A lone tryptophan stands out in this binding site, the only aromatic residue on a mostly helical surface that mixes leucines and alanines with charged side chains. The site belongs to a putative transcriptional regulator from Desulfovibrionaceae, and the binder is a nanobody. The structures and binding effects described here are computed predictions, not measurements.

The target, possibly one domain of the protein: MQSSIPTNLTHLSRQERLRIWMQRKGITFTALARELDVTPNAVSKLCHQSTMPTRRHAALLGLGVPVELLPTPCDLKTGPKPRVQQSQPE

The starting nanobody: QVQLVETGGGLVQAGGSLRLSCVASGGGFIIEIMGWFRQAPGKERDFVAGIEIGSGKTYYQDSVKGRFTISRDNAKNTVYLQMNSLKPEDTAVYYCKAVVSPVSDPERLHFVWGRGTLVTVSS

Computed backbone of the complex, before any changes:
Amino acid sequence: MQSSIPTNLTHLSRQERLRIWMQRKGITFTALARELDVTPNAVSKLCHQSTMPTRRHAALLGLGVPVELLPTPCDLKTGPKPRVQQSQPE
Amino acid sequence: QVQLVETGGGLVQAGGSLRLSCVASGGGFIIEIMGWFRQAPGKERDFVAGIEIGSGKTYYQDSVKGRFTISRDNAKNTVYLQMNSLKPEDTAVYYCKAVVSPVSDPERLHFVWGRGTLVTVSS
């Protein structure tokens, strides 16, 4: 029997790698949310975006989430209600 | 089971310094990370600083970088938070936090909190 379904596993997304890491560690978004005093949906949404606020990023690092599995830390989000744009110190 | 006990909180004037300590006790777990969160009245709980016990790698919230230093004494299962150049906005209850793994199942992570110590910075 030929291989009728090729497997392409060379490039898992960051979000997929995060879910795998969480499963291995026995950690859920609910557990992380409890530690941060936020809702599970809020943590899940933060982790699915390409960036996250620096304070959330630092907190998740402090809970043991590897840096390569988190969105880029960024505080310069200028959504529908922008404020004066400013540089953030490191 | 791991228990965390914080000490070193108190009242200090702005510009002053305090040193917090957190002692971990108990067995059956490997402590992976220890650190500090804080909660001011009417505010969310915020991360302050953390340290990987094995490597010594540290993490800081931007607002405390350059002012606060986290360090460890692995022989005493203790971490310290040296807080310099304190500001009134640093007023909060400071909680020690540990990320631990059971010796029997070291891939899994669990979270442990201390009871907190109050830091008040007067202007």
């Amino acid at each position: 029997m030929q291989s009728s379904i090729p497997t392409n596993l060379t490039h898992l997304s960051r979000q997929e790698r995060l879910r795998i890491w969480m499963q291995r560690k026995g950690i859920t978004f609910t557990a992380l949310a409890r530690e941060l005093d936020v809702t599970p949906n809020a943590v899940s949404k933060l982790c699915h975006q390409s960036t996250m606020p620096t304070r959330r990023h630092a907190a998740l690092l402090g809970l043991g989430v590897p840096v390569e599995l988190l969105p880029t830390p960024c505080d310069l989000k200028t959504g529908p209600k922008p404020r004066v744009q400013q540089s953030q110190p490191e | 089971q791991v228990q965390l006990v914080e000490t070193g909180g108190g009242l200090v004037q702005a510009g002053g310094s305090l040193r917090l300590s957190c002692v971990a006790s108990g067995g059956g777990f490997i402590i992976e990370i220890m650190g500090w969160f804080r909660q001011a009245p009417g505010k969310e709980r915020d991360f302050v600083a953390g340290i990987e016990i094995g490597s010594g790698k540290t993490y800081y919230q931007d607002s405390v970088k350059g002012r606060f230093t986290i360090s460890r004494d692995n022989a005493k299962n203790t971490v310290y938070l040296q807080m310099n150049s304190l500001k009134p906005e640093d007023t909060a209850v400071y909680y020690c936090k540990a990320v631990v793994s059971p010796v029997s199942d070291p891939e899994r992570l669990h979270f442990v909190w201390g009871r907190g110590t109050l830091v008040t910075v007067s202007s």

Numbering runs sequentially along each chain and follows no antibody scheme. The nanobody's CDR3 loop reaches the target's W21, K25, I27, E35 and L63, while its framework and CDR2 lie along the target's R55 to L63. Each variant is built on and compared with the template, meaning the best design so far.

What does F111I do? The binder's F111, in CDR3, rests against the target's E35 and L63. The predicted loss is large, and the template stays. The variant has no reliable docked pose, so its contacts cannot be read, but a shorter, branched side chain probably cannot fill the space of the flat ring.

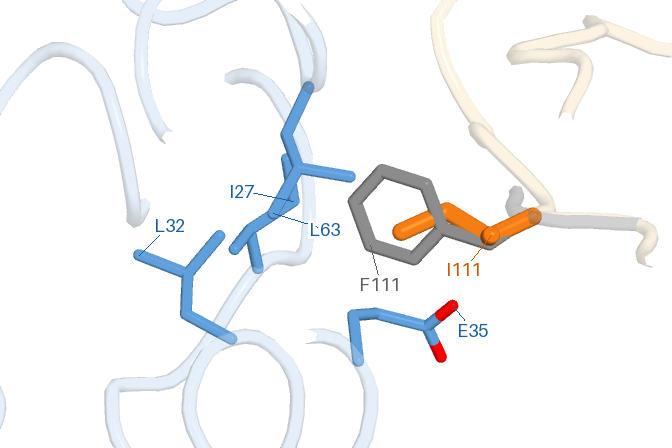
F111I overlaid on the earlier pose near target I27, L32, E35 and L63, with the old side chain gray, the new one orange and target residues blue. Each close-up shows one of several predicted models, with close polar atoms joined by dashes; some don't hold up in repeat predictions, and the text doesn't count them.

How about Y59F in CDR2, where the binder's tyrosine leans on the target's L61? The predicted effect is neutral, and the template keeps tyrosine. Phenylalanine makes the same contact, which suggests that the hydroxyl adds little.

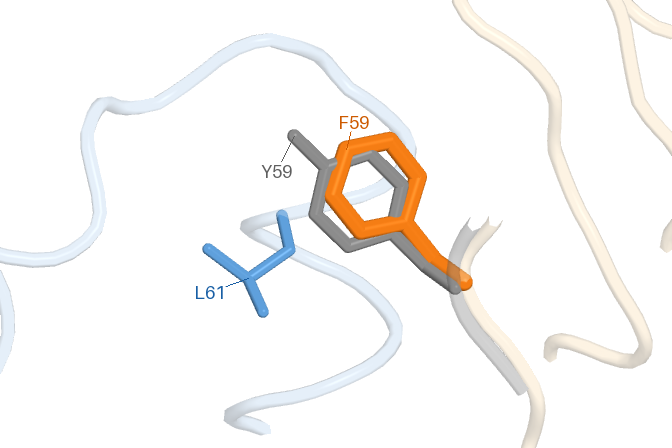
Y59F beside target L61.

What comes of L109Y? The binder's L109, in CDR3, touches the target's W21, K25 and I27, and its backbone hydrogen-bonds to that of K25. The modelled interface improves, and this variant becomes the template. Tyrosine keeps W21, K25 and the backbone bond but trades I27 for the target's G64, while the binder's F111 picks up I27. A ring may sit well against tryptophan and the carbon chain of lysine, though the benefit could also lie in how the neighbors settle.

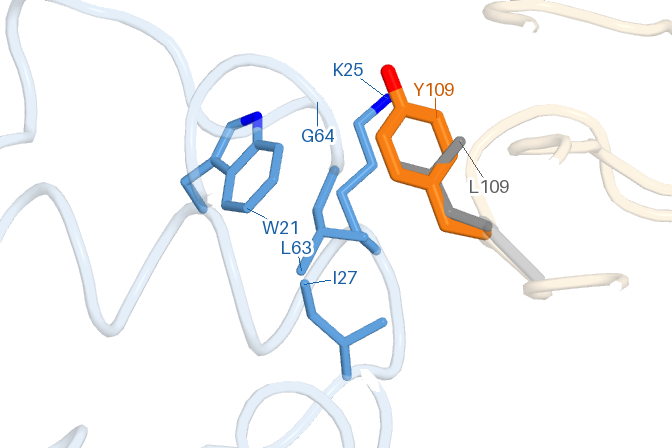
L109Y with target W21, K25, I27, L63 and G64.

How does E32Q+Y59I fare? The binder's E32, in CDR1, has no lasting contact with the target, and its Y59 lies against the target's L61. The pair brings a predicted gain and is carried forward. Q32 still makes no regular contact, I59 touches the target's A58 as well as L61, and the binder's Q39 loses a hydrogen bond to the target's D37. The extra nonpolar contact or the removal of a negative charge could be responsible, and this variant cannot separate them.

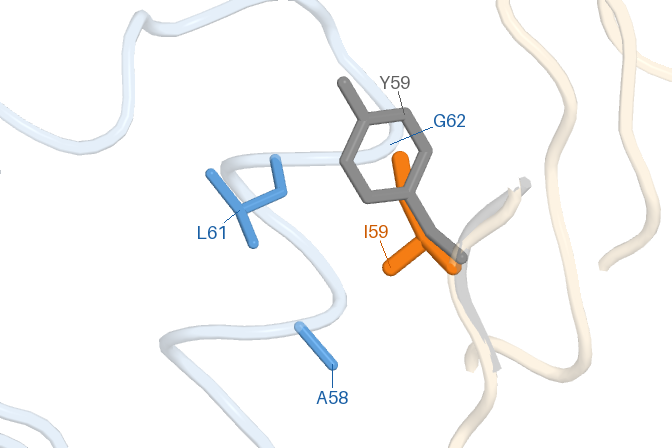
Y59I with target A58, L61 and G62.

Does the charge reversal E52K matter? The binder's E52 sits in CDR2 without a consistent target partner. The variant ranks about level and is set aside. Lysine finds no partner either, so the charge here probably lies too far from the target to count.

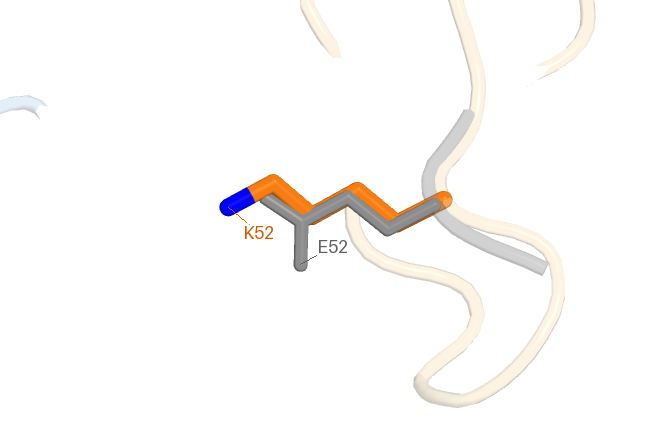
E52K, with no target residue near enough to be drawn.

What happens with F111L? The binder's phenylalanine now touches the target's I27, E35 and L63. The modelled interface deteriorates, so F111 stays. Leucine holds on to E35 alone, and the binder's Y109 takes over I27. Although leucine is hydrophobic, it seems too small to span the patch that the ring covers.

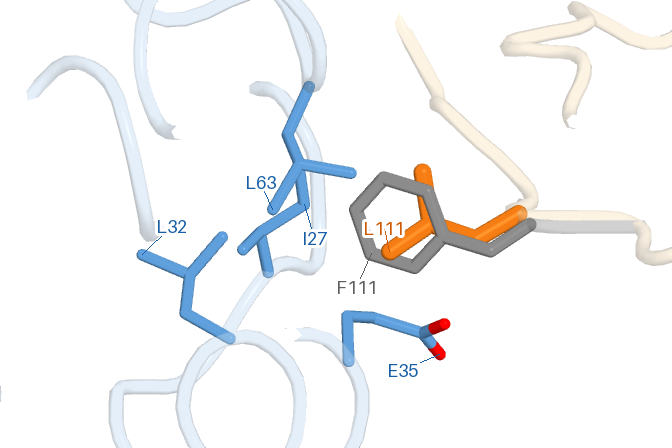
F111L among target I27, L32, E35 and L63.

What about V99Q+Y109E, both in CDR3? The binder's V99 contacts the target's L63, and its Y109 meets the target's W21, K25 and G64, with the backbone bond to K25. This variant ranks far worse and is dropped. No trustworthy pose emerges. Polar groups placed against largely nonpolar surfaces may give up water without enough in return, even with a lysine nearby for the glutamate, but neither mutation can be singled out.

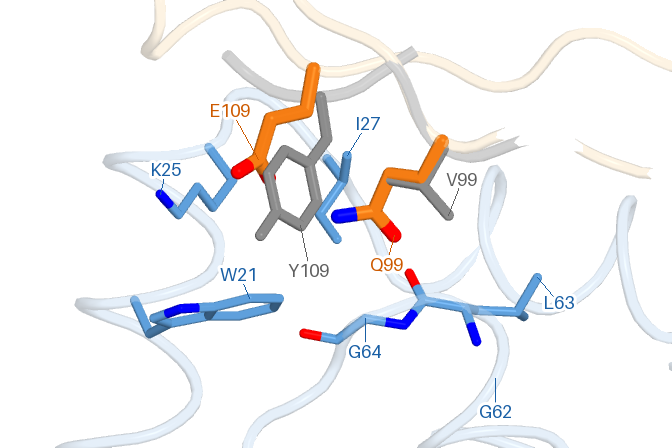
V99Q+Y109E overlaid on the earlier pose, with target W21, K25, I27, G62, L63 and G64.

How does Y109F compare? It removes only the hydroxyl from the binder's ring that lies against the target's W21, K25 and G64. There is no real predicted change, and Y109 remains. Phenylalanine reproduces those contacts and the backbone bond to K25, so the hydroxyl appears dispensable.

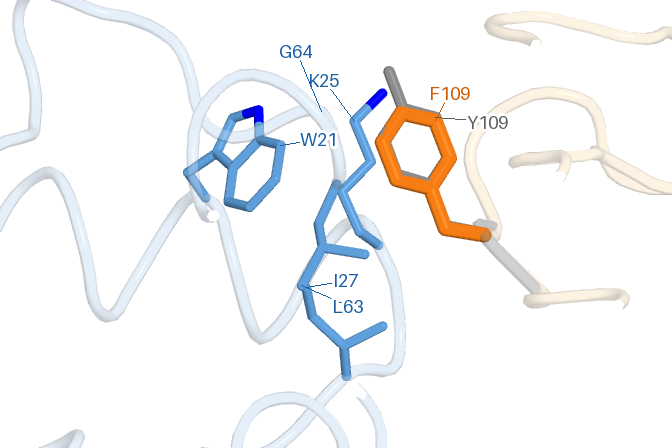
Y109F with target W21, K25, I27, L63 and G64.

What is the effect of K97S+R108H in CDR3? The binder's K97, which began in a salt bridge with the target's E35, now rests on the target's L63. The binder's R108 only grazes the target's R24, K25 and G26. The predicted effect is negative, and the template stands. S97 has no lasting contact, while H108 still brushes K25 and G26. Elsewhere, the binder's Y109 loses the target's G64 and its Q39 regains the bond to the target's D37. Shortening residue 97 is a plausible cause, though the two mutations are not tested apart.

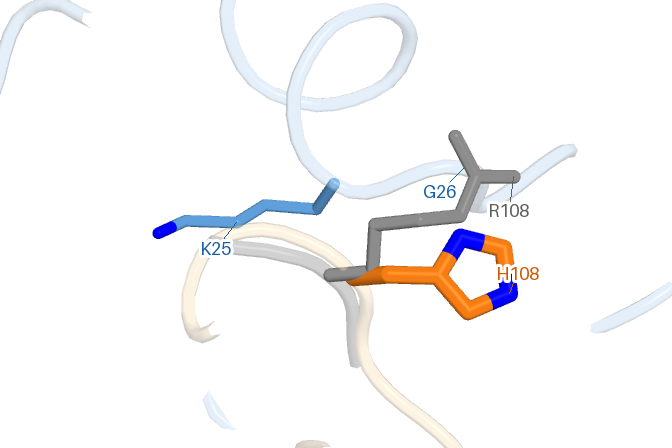
R108H near target K25 and G26, with the old binder overlaid on the new pose.

Where does I59W lead? The binder's isoleucine sits against the target's A58 and L61. The result is a predicted loss, and I59 is kept. Tryptophan touches the target's L61 and G62 and hydrogen-bonds to the backbone of A58. Those contacts look favorable and do not explain the result, though the double ring may be too bulky to sit comfortably on this helix.

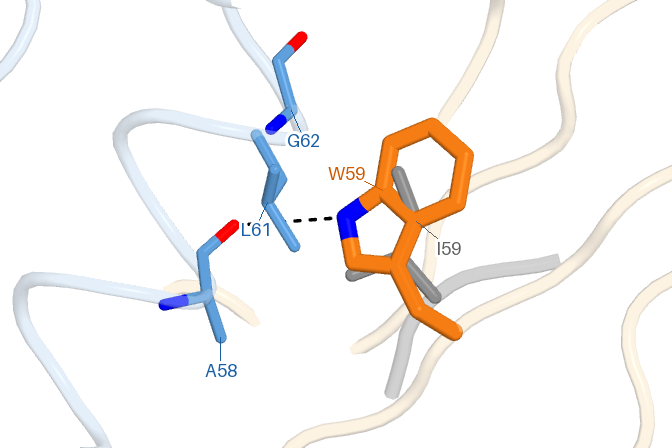
I59W against target A58, L61 and G62.

What follows from V99A, at the binder's valine that presses on the target's L63? The variant ranks worse and is not kept. Alanine hardly reaches L63, and the binder's F111 loses the target's I27, while the binder's I33 gains a contact with the target's G64. Valine's branches probably both cover L63 and help seat the nearby ring.

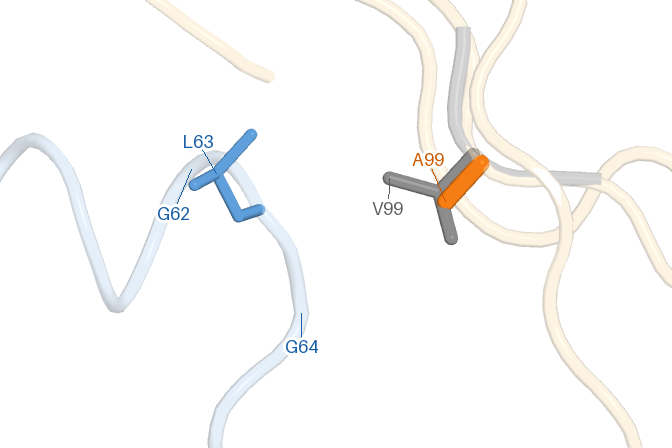
V99A near target G62, L63 and G64.

How does K97H play out? In the template, the binder's lysine lies along the target's L63. The predicted effect is positive, making this the new template. Histidine hydrogen-bonds to the target's E35, and the binder's framework R45 comes into contact with the target's D37. A compact, fairly rigid donor may engage the glutamate more consistently than a flexible lysine does.

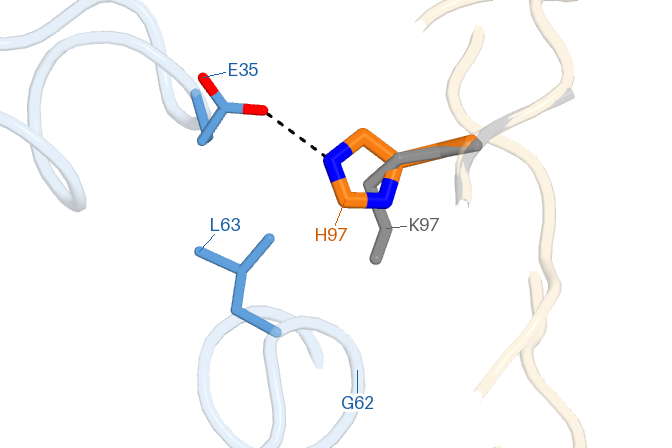
K97H with target E35, G62 and L63.

What does the reversion I59Y show? The binder's I59 still touches the target's A58 and L61. The modelled interface is essentially unchanged in quality, and isoleucine stays. Tyrosine contacts only L61, so the A58 contact seems to be worth little. That hints that E32Q contributed to the earlier paired gain, although the template has changed since then.

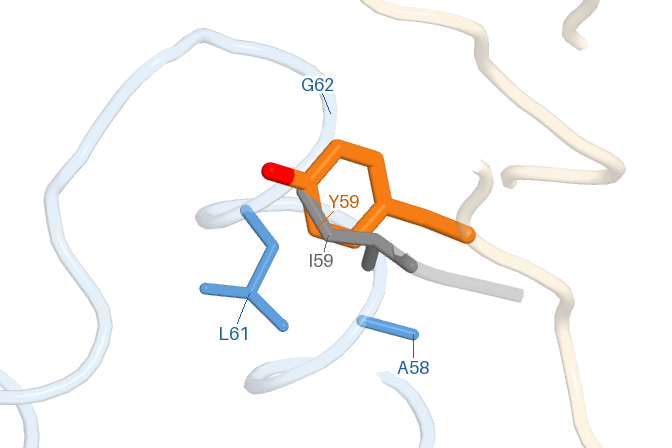
I59Y with target A58, L61 and G62.

How does F111L behave in the current template, where the binder's ring touches the target's I27, L32, E35 and L63? The modelled interface deteriorates sharply, and the mutation is discarded. Leucine reaches only the target's A31 and E35. The binder's Y109 picks up the target's I27 and its Q39 bonds to the target's D37, but its R45 loses a hydrogen bond to the backbone of E35. The ring has become more enclosed, which may be why replacing it now costs more.

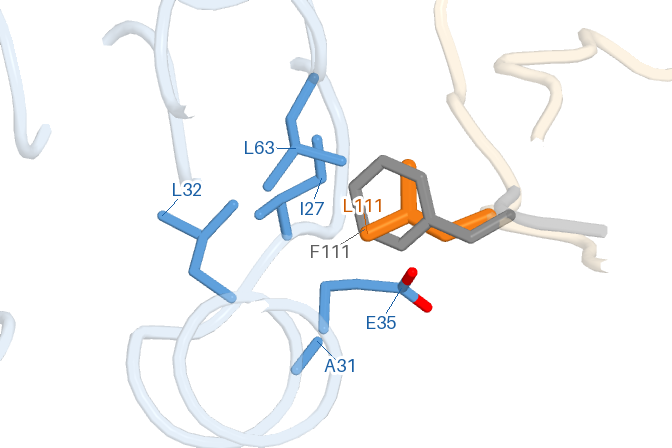
F111L among target I27, A31, L32, E35 and L63.

What do we get from I33N+F111Y? The binder's I33, in CDR1, skims the target's L61, G62 and G64, and its F111 sits among the target's I27, L32, E35 and L63. The pair ranks about the same as the template and is not adopted. N33 hydrogen-bonds to the backbones of L61 and G62. Y111 keeps L32, E35 and L63 and bonds to the backbone of L63, but loses I27, and the binder's E44 loses a salt bridge to the target's R55. An aromatic ring appears tolerated with a hydroxyl attached, although gains and losses from the two mutations may cancel.

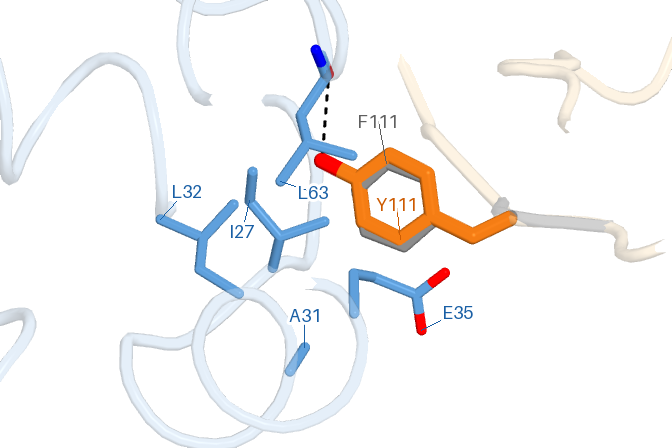
F111Y among target I27, A31, L32, E35 and L63.

Does R108G make a difference? The binder's arginine has only glancing contact with the target's K25 and G26. Neither a gain nor a loss is predicted, so R108 stays. Glycine still brushes K25, and the side chain seems to contribute little. This points toward K97S as the cost in K97S+R108H, without proving it.

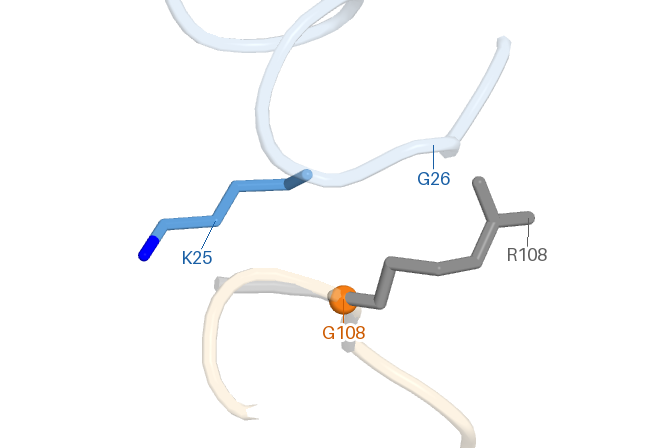
R108G near target K25 and G26.

How about I59M, another change to the binder residue facing the target's A58 and L61? The predicted effect is negligible, and the template is retained. Methionine touches L61 alone, as tyrosine and phenylalanine do. Various side chains with a nonpolar surface apparently serve here, with tryptophan the exception among those tried.

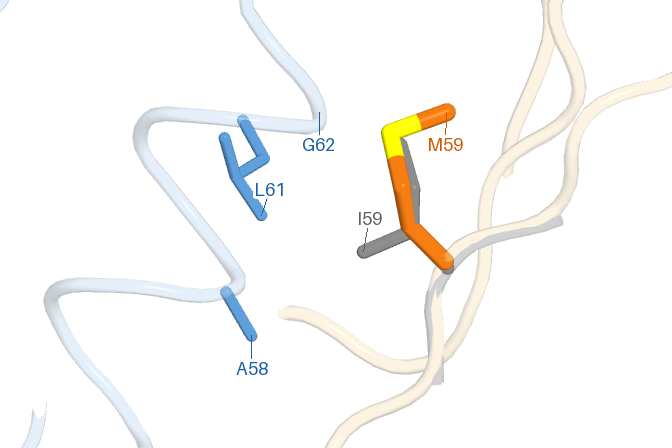
I59M with target A58, L61 and G62.

What does the reversion Y109L do? The binder's tyrosine contacts the target's W21, K25 and G64 and shares the backbone bond with K25. The variant ranks roughly even, and Y109 is kept. Leucine again touches W21, K25 and the target's I27, with the backbone bond intact. Tyrosine's earlier advantage therefore seems to depend on the rest of the binder, and a sizeable hydrophobic residue may be enough in this setting.

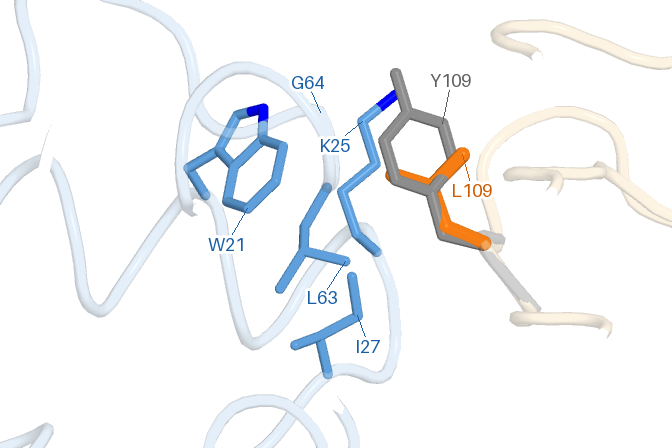
Y109L with target W21, K25, I27, L63 and G64.

The best design overall carries E32Q+Y59I+K97H+L109Y. It ranks far better than the starting nanobody, and its interface is predicted with confidence.

Its sequence: QVQLVETGGGLVQAGGSLRLSCVASGGGFIIQIMGWFRQAPGKERDFVAGIEIGSGKTIYQDSVKGRFTISRDNAKNTVYLQMNSLKPEDTAVYYCHAVVSPVSDPERYHFVWGRGTLVTVSS

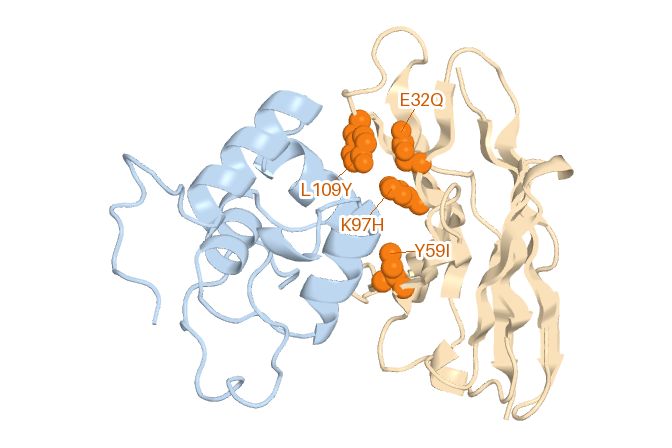
The final complex, with the target pale blue, the binder pale orange and the side chains that differ from the start shown as orange spheres.

So what does this target want from a binder? Above all, the predictions favor an aromatic ring at binder position 111, against the target's I27, L32, E35 and L63. They also favor valine at 99 to cover L63, histidine at 97 to hydrogen-bond with E35, and tyrosine, phenylalanine or leucine at 109 against the target's W21 and K25, where the two backbones bond. Position 59 accepts isoleucine, methionine, tyrosine or phenylalanine against the target's L61. Positions 52 and 108 look permissive, and the value of Q32 on its own is unresolved.

Other contacts in the final model are never tested by mutation. The binder's F37 lies on the target's L36 and L63, its F47 on A58, A59 and G62, and its W113 on E35. The binder's E44 forms salt bridges with the target's R55 and R56, and its E107 with R24 and K25, while the binder's D62 remains close to a like charge, the target's D75.

The predictions argue against leucine or isoleucine at binder position 111, alanine at 99, tryptophan at 59, and the pairs V99Q+Y109E and K97S+R108H. In these models, preserving the close nonpolar fit around the target's L63 matters more than simply adding hydrogen bonds.